Engineer: The target is a DUF503 domain-containing protein from unclassified Acidobacteriota: MLASGVIPGSQSLKEKRMVLKSVKDRVRNRFNVAVSELDYQDKWQKTLLGFVTLGPSSKHCGQTLDHIERMLDEDGRLLINRIKREELA

The starting minibinder is: NSNESEQLKKLLKKADKAFKRFFKLLYKQLKKSYGDDKDKIKDIMKDMTKQLADNIKKSFPKKEADAIIKKLKEHLKKALKKVDND

Computed backbone of the complex, before any changes:
């Protein structure tokens, strides 16, 4: 899953990294998922996050991604403007 | 045990297909994002692989986890070579 968005309150790369670290840590702690920033690492207020989950079925993986999307939408520091999913197997 | 061996073989075949597609899609996105910055692309691939390996260790018994992680690392090696050769 690819999620792109903005961090409108960020005024430095340090502030953006703090927000993203918090989001990535919460996602990794709650779900069996790998997450990394895949673009815009040099932008103060923009990000592309990549998420990969492995599970017993495509249905289970889809449910995990649905929960992650909800968590991202509920975070008041992130505004997600595009989501794209790919099935690996 | 023949049932366990057959289940492991089937699991590894599915993992192999998934990892091949994962690195293909990951490289496509990273090439778009970072172009000729090969070191950045490789660093992200290695980081995602480490997270996947840690998750696999948590999700599977040790014997199965070790076999799946071996497949994952083989695909990482191929992906890193592709980055260097492009």
């Amino acid at each position: 899953m690819l999620a792109s968005g903005v961090i409108p309150g960020s005024q430095s790369l340090k502030e953006k990294r703090m927000v993203l670290k918090s989001v990535k840590d919460r996602v990794r702690n709650r779900f069996n998922v790998a997450v990394s920033e895949l673009d815009y690492q040099d932008k103060w207020q923009k990000t592309l996050l990549g998420f990969v989950t492995l599970g017993p079925s495509s249905k289970h993986c889809g449910q995990t991604l649905d929960h992650i999307e909800r968590m991202l939408d509920e975070d008041g520091r992130l505004l997600i403007n595009r989501i794209k999913r790919e099935e690996l197997a | 045990n023949s049932n366990e061996s057959e289940q492991l073989k089937k699991l590894l075949k599915k993992a192999d297909k998934a990892f091949k597609r994962f690195f293909k899609l990951l490289y496509k996105q990273l090439k778009k994002s970072y172009g000729d910055d090969k070191d950045k692309i490789k660093d992200i691939m290695k980081d995602m692989t480490k997270q996947l390996a840690d998750n696999i260790k948590k999700s599977f018994p040790k014997k199965e986890a070790d076999a799946i992680i071996k497949k994952l690392k083989e695909h990482l090696k191929k992906a890193l070579k592709k980055v260097d050769n492009d």

Analyst: All structures and binding effects here are computed, and none has been checked by experiment.

Engineer: What do S33H, M48I and Q51I do to the binder?

Analyst: They are predicted to diminish binding greatly. In the parent sequence, Ser33 on helix 1 hydrogen-bonds to target Asp39 and the Leu38 backbone. On helix 2, Met48 lies against target strand residues Ala34, Val35, Ser36 and Val52, while binder Gln51 bonds to the target's Val35 backbone. The mutant cannot be placed reliably, so its contacts are unknown.

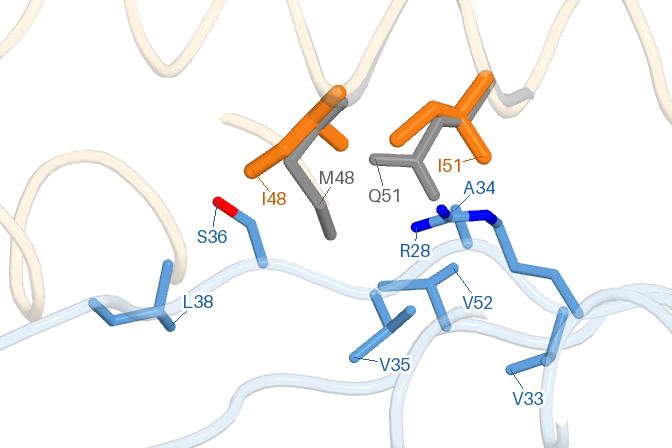
M48I and Q51I overlaid on the parent pose near target Ala34, Val35 and Ser36, with old side chains gray, new ones orange and target residues blue. Dashes in these pictures mark polar contacts in a single prediction; the text follows the consensus of the predictions, so the two can differ.

Engineer: What about L25A and L30F, on helix 1?

Analyst: This mutant comes out far behind in the prediction. Ala25 gives up leucine's contact with target Glu86. Phe30 still meets target Leu38, but binder Gln29 and Ser33 lose their hold on that residue, suggesting that the ring disturbs its neighbors.

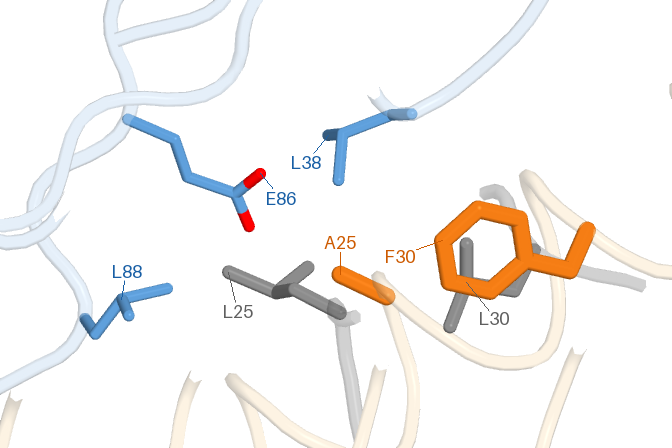
L25A and L30F with target Leu38, Glu86 and Leu88.

Engineer: And K14R, Q29F and N55F?

Analyst: The set is predicted to be strongly deleterious. Lys14 only grazes the target, but Gln29 rests on target Leu38 and Leu48, and binder Asn55 hydrogen-bonds to the target loop at Asn32 and Val33. A phenylalanine side chain cannot make those bonds, though without a dependable model of the complex the cause stays uncertain.

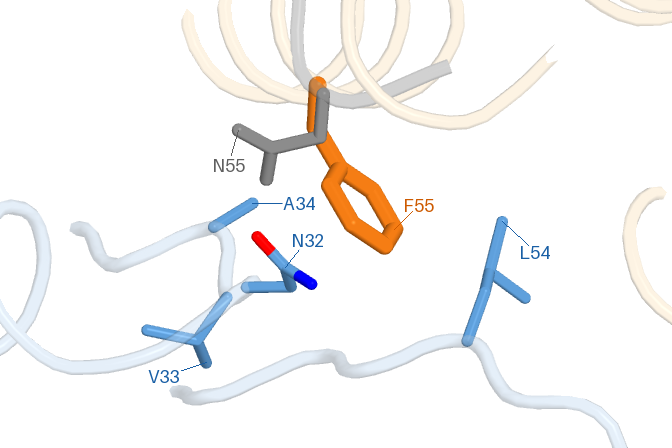
N55F with target Asn32, Val33 and Leu54.

Engineer: How do A18M and S33N fare?

Analyst: They come out behind in the prediction. Met18 touches target Leu88 as alanine does. Asn33 keeps the bond to the target's Leu38 backbone but loses the one to Asp39, so serine's short hydroxyl may fit better.

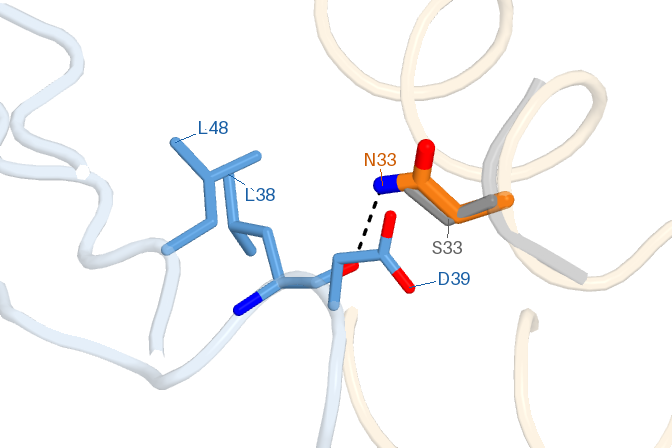
S33N with target Leu38 and Asp39.

Engineer: What happens with F22Y, I44N and Q51Y?

Analyst: Binding is predicted to diminish. Tyr22 retains contact with target Val52 and Leu88, and binder Asn44 gains a bond to the target's Glu37 backbone. Tyr51 reaches target Arg28 but sacrifices the Val35 backbone bond, possibly a poor trade.

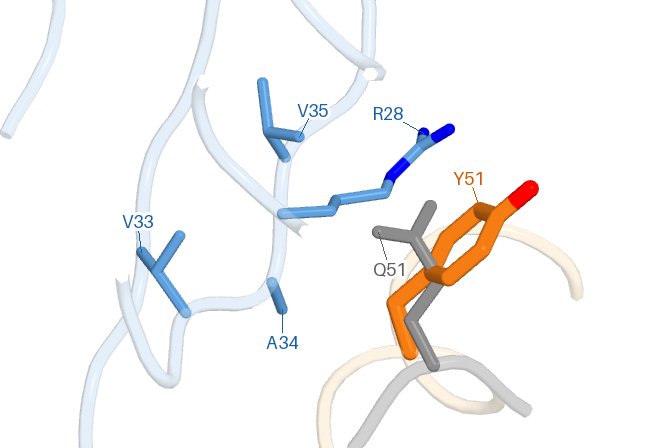
Q51Y with target Arg28, Ala34 and Val35.

Engineer: And R21G, D47Q and L52V?

Analyst: These fall far behind in the prediction. Gly21 loses arginine's bond to the target's Glu87 backbone and most of its contact with Leu88; glycine may also weaken the helix. Shortening binder Leu52 largely withdraws it from target Ala34, Val52 and Leu54. Binder position 47 stays peripheral.

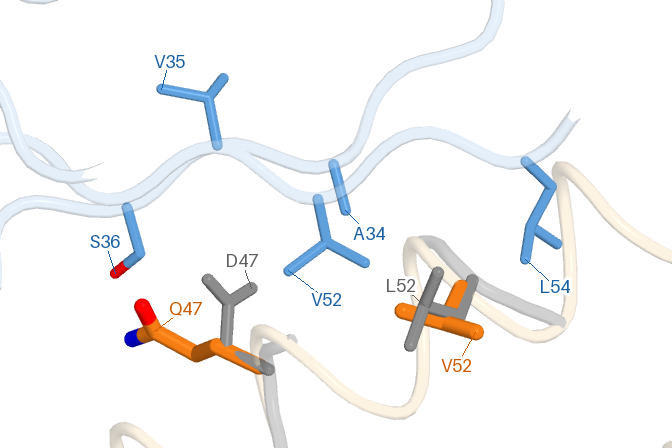
L52V and D47Q with target Ala34, Ser36, Val52 and Leu54.

Engineer: What about K17L, F22W and K40N?

Analyst: They are predicted to be deleterious. Position 17 hardly engages the target, Trp22 still covers target Val52 and Leu88, and binder Asn40 preserves the bond to target Gln41. Binder Met48 slips off target Val52, but the contacts offer no clear explanation.

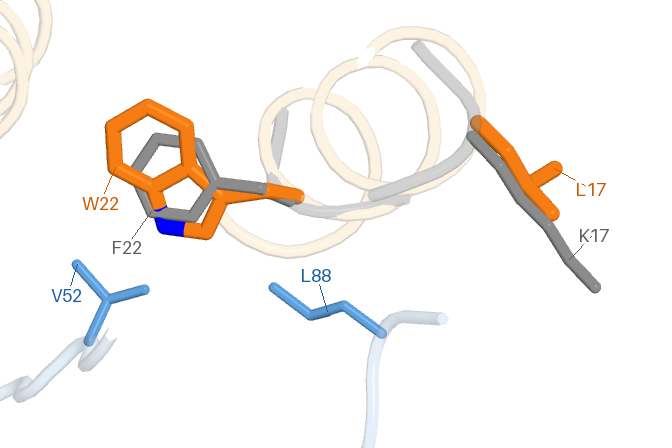
F22W and K17L with target Val52 and Leu88.

Engineer: How about L26I, Q29K and L52V?

Analyst: The prediction puts this mutant far behind. Ile26 stays on target Leu38, whereas binder Lys29 leaves it and keeps only target Leu48. Valine at binder position 52 again seems too short for the hydrophobic patch, and Asn55 loses its bond to target Asn32.

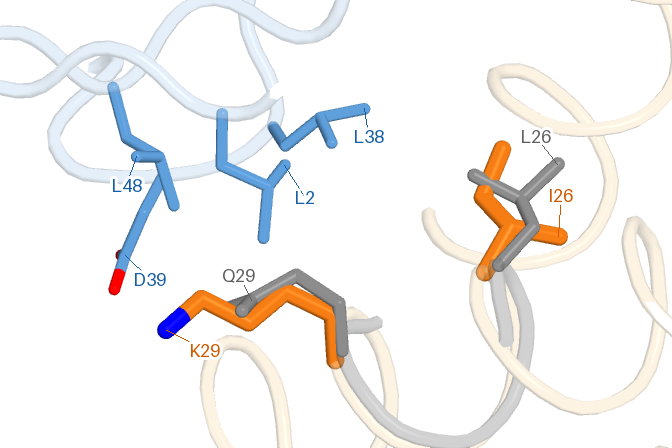
Q29K and L26I with target Leu38 and Leu48.

Engineer: What do E6R, N55V and F60Y do?

Analyst: They are predicted to boost binding, and this mutant becomes the parent sequence. Val55 trades asparagine's side-chain bonds for packing against target Asn32, Val33 and Leu54, while its backbone bonds to Asn32. Binder Tyr60, in a loop, brushes target Gly55, and binder Arg6 makes no lasting contact. Binder Lys14 and Lys58 now reach target Ala89 and Asn32, respectively. Added nonpolar packing may help, but no substitution can be credited alone.

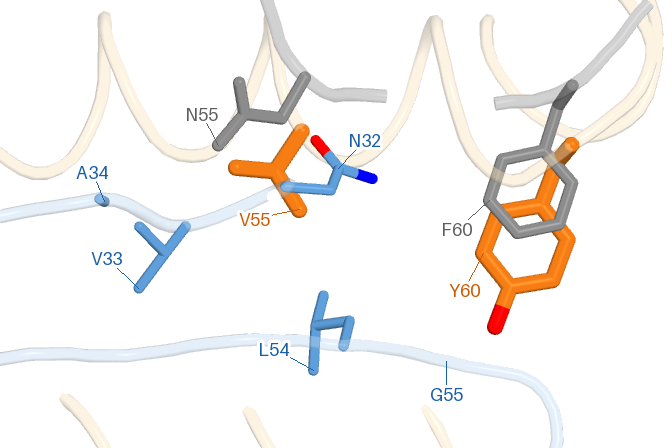
N55V and F60Y with target Asn32, Val33, Leu54 and Gly55.

Engineer: From that parent, what about R21Q, L26I and M48A?

Analyst: Predicted binding drops sharply. Gln21 bonds to the target's Ala89 backbone but forfeits arginine's salt bridge with Glu86 and its contacts with Glu87 and Leu88. Binder Ala48 scarcely reaches the strand that methionine covers, while Ile26 keeps target Leu38. Lost charge pairing and lost packing could both matter.

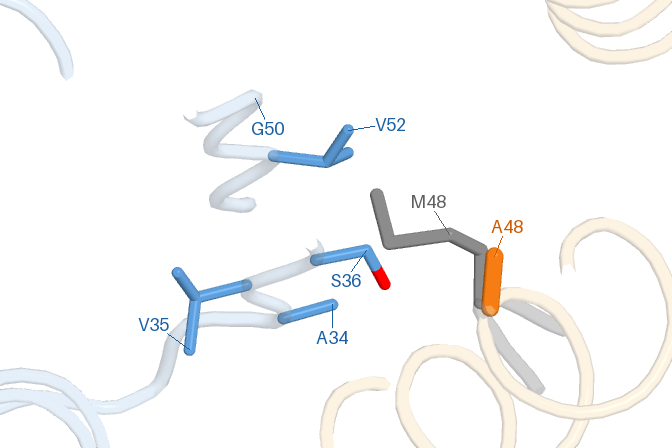
M48A with target Ala34, Val35 and Ser36.

Engineer: And S33L, M48I and S59H?

Analyst: Together they are predicted to be highly deleterious, and no trustworthy bound arrangement emerges. They remove the serine hydroxyls that bond to target Leu38, Asp39 and Asn32, and put a branched side chain in place of the binder's flexible Met48. Any of these could contribute.

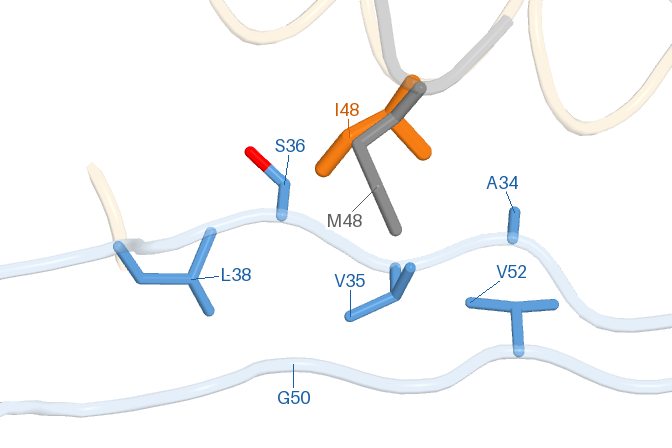
M48I with target Ala34, Val35 and Ser36.

Engineer: How do I44Q and V55F compare?

Analyst: They come out far behind in the prediction. Unlike isoleucine, Gln44 hydrogen-bonds to target Ser36 and Glu37, and binder Phe55 spreads onto target Ala34 and Thr53. However, helix 1 loses contacts with target Leu38, Leu88 and Ala89, so the local gains may come at the expense of the overall fit.

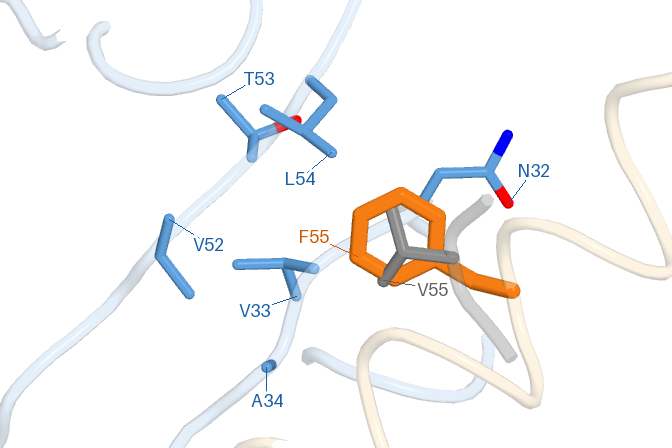
V55F with target Asn32, Ala34, Thr53 and Leu54.

Engineer: What about Y34L with the reversion V55N?

Analyst: The pair is predicted to be neutral, and the parent sequence stays. Leu34 loses tyrosine's packing on target Leu38 and only skims Gln41. Binder Asn55 recovers its bonds to target Asn32 and Val33, suggesting that this loop accepts a compact residue, polar or not.

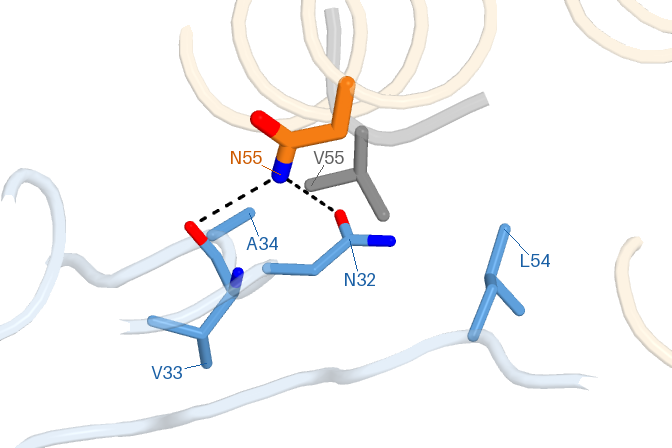
V55N with target Asn32, Val33 and Leu54.

Engineer: And S33N with D54R?

Analyst: They are predicted to diminish binding greatly. Asn33 again lacks the bond to target Asp39, and binder Gln29 again leaves target Leu38. Binder position 54 remains at the fringe of target Asn32, so the size of the drop is not well explained.

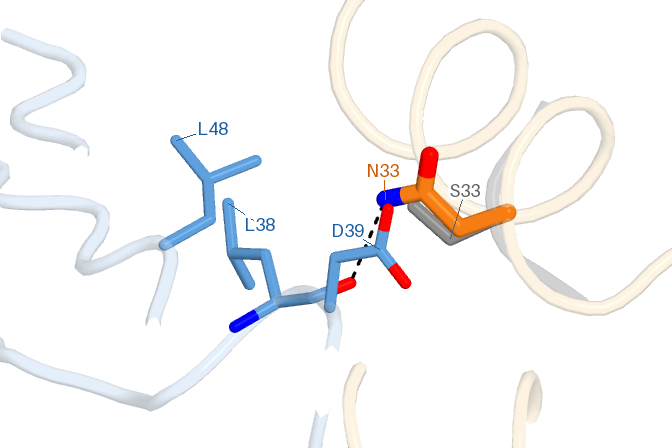
S33N with target Leu38, Asp39 and Leu48.

Engineer: What follows from V55L and K58H?

Analyst: This mutant lands behind in the prediction. Leu55 adds target Ala34, but binder Phe19 and Leu52 lose target Leu54, perhaps displaced by the larger side chain. His58 drops lysine's contact with target Asn32.

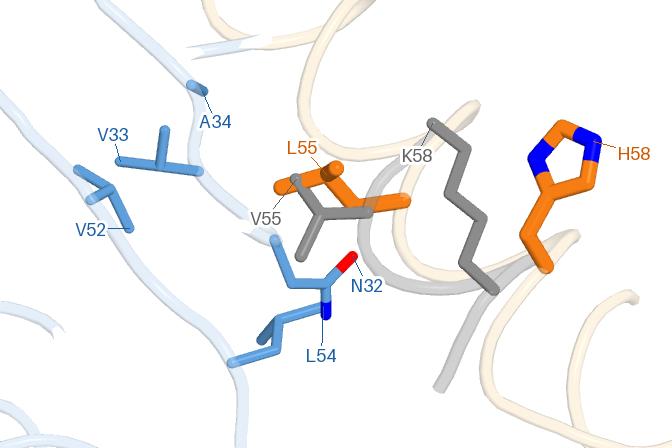
V55L and K58H with target Asn32, Ala34 and Leu54.

Engineer: How about Y34F and S59A?

Analyst: They come out ahead in the prediction and join the parent sequence. Phe34 keeps the packing on target Leu38 and Gln41, so the hydroxyl appears dispensable. Ala59 gives up a bond to target Asn32 and sits lightly against Leu54, Gly55 and Pro56. In this design, binder Tyr60 bonds to the target's Gly55 backbone, but the source of the gain is unclear.

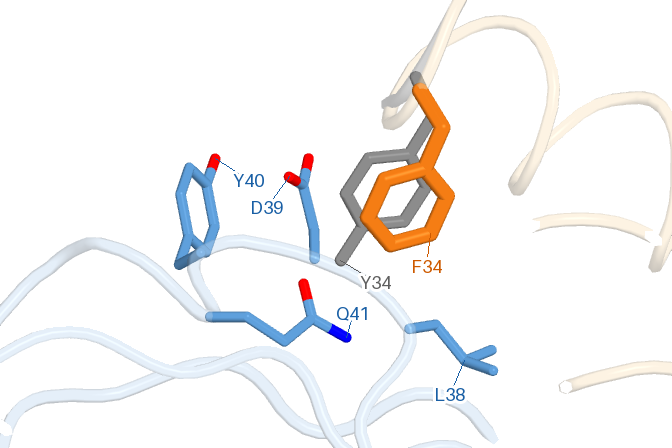
Y34F with target Leu38 and Gln41.

Engineer: And L25N, L30F and M48L?

Analyst: The combination is predicted to be strongly deleterious. Asn25 exchanges packing on target Glu86 for a hydrogen bond. Phe30 holds target Leu38 while binder Leu26 loses it, again suggesting crowding. Binder Leu48 misses target Ser36, which methionine reaches.

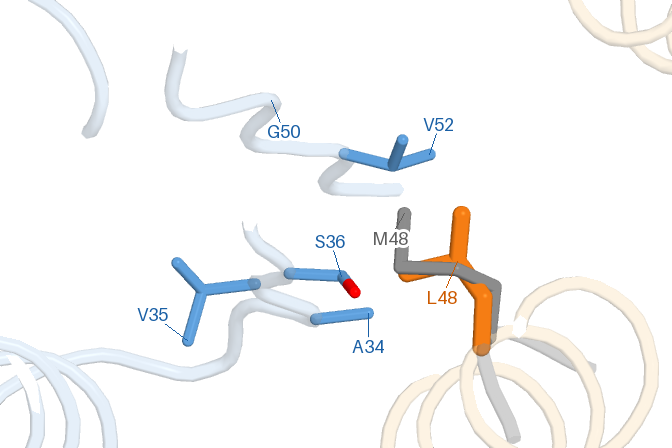
M48L with target Ala34, Val35 and Ser36.

Engineer: Which design is best overall?

Analyst: The one carrying E6R, Y34F, N55V, S59A and F60Y, far ahead of the start in the prediction: NSNESRQLKKLLKKADKAFKRFFKLLYKQLKKSFGDDKDKIKDIMKDMTKQLADVIKKAYPKKEADAIIKKLKEHLKKALKKVDND

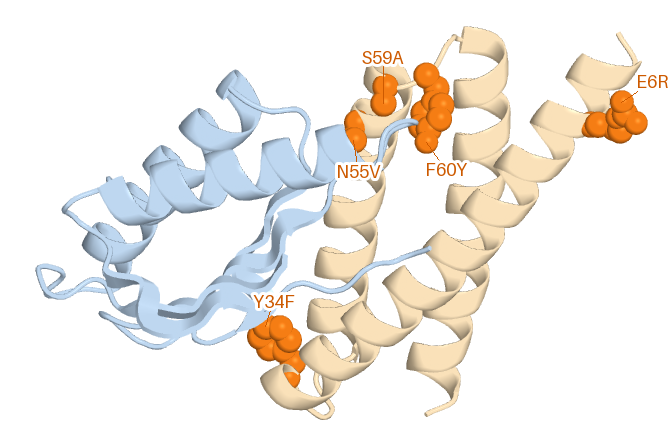
The final complex, with the target pale blue, the binder pale orange and side chains that differ from the start as orange spheres.

Engineer: What does this target want from a binder?

Analyst: The predictions favor two helices covering its hydrophobic strand residues, supported by polar contacts. On helix 1, they favor a positive Arg21 beside target Glu86, an aromatic Phe22 on target Val52 and Leu88, and Leu25 against target Glu86. Binder Leu26, Gln29, Leu30 and Phe34 surround target Leu38, with a small Ser33 bonding to its backbone and to target Asp39.

On helix 2, they favor a long, unbranched Met48, a hydrogen-bonding Gln51, a Leu52 that reaches target Leu54, and compact valine or asparagine at binder position 55. Tyr60 follows against the target's Gly55 loop.

They disfavor replacing binder Arg21, Ser33 or Met48, shortening Leu52, and adding bulk at positions 30 or 55. Because the substitutions come in groups, each of these preferences is an inference.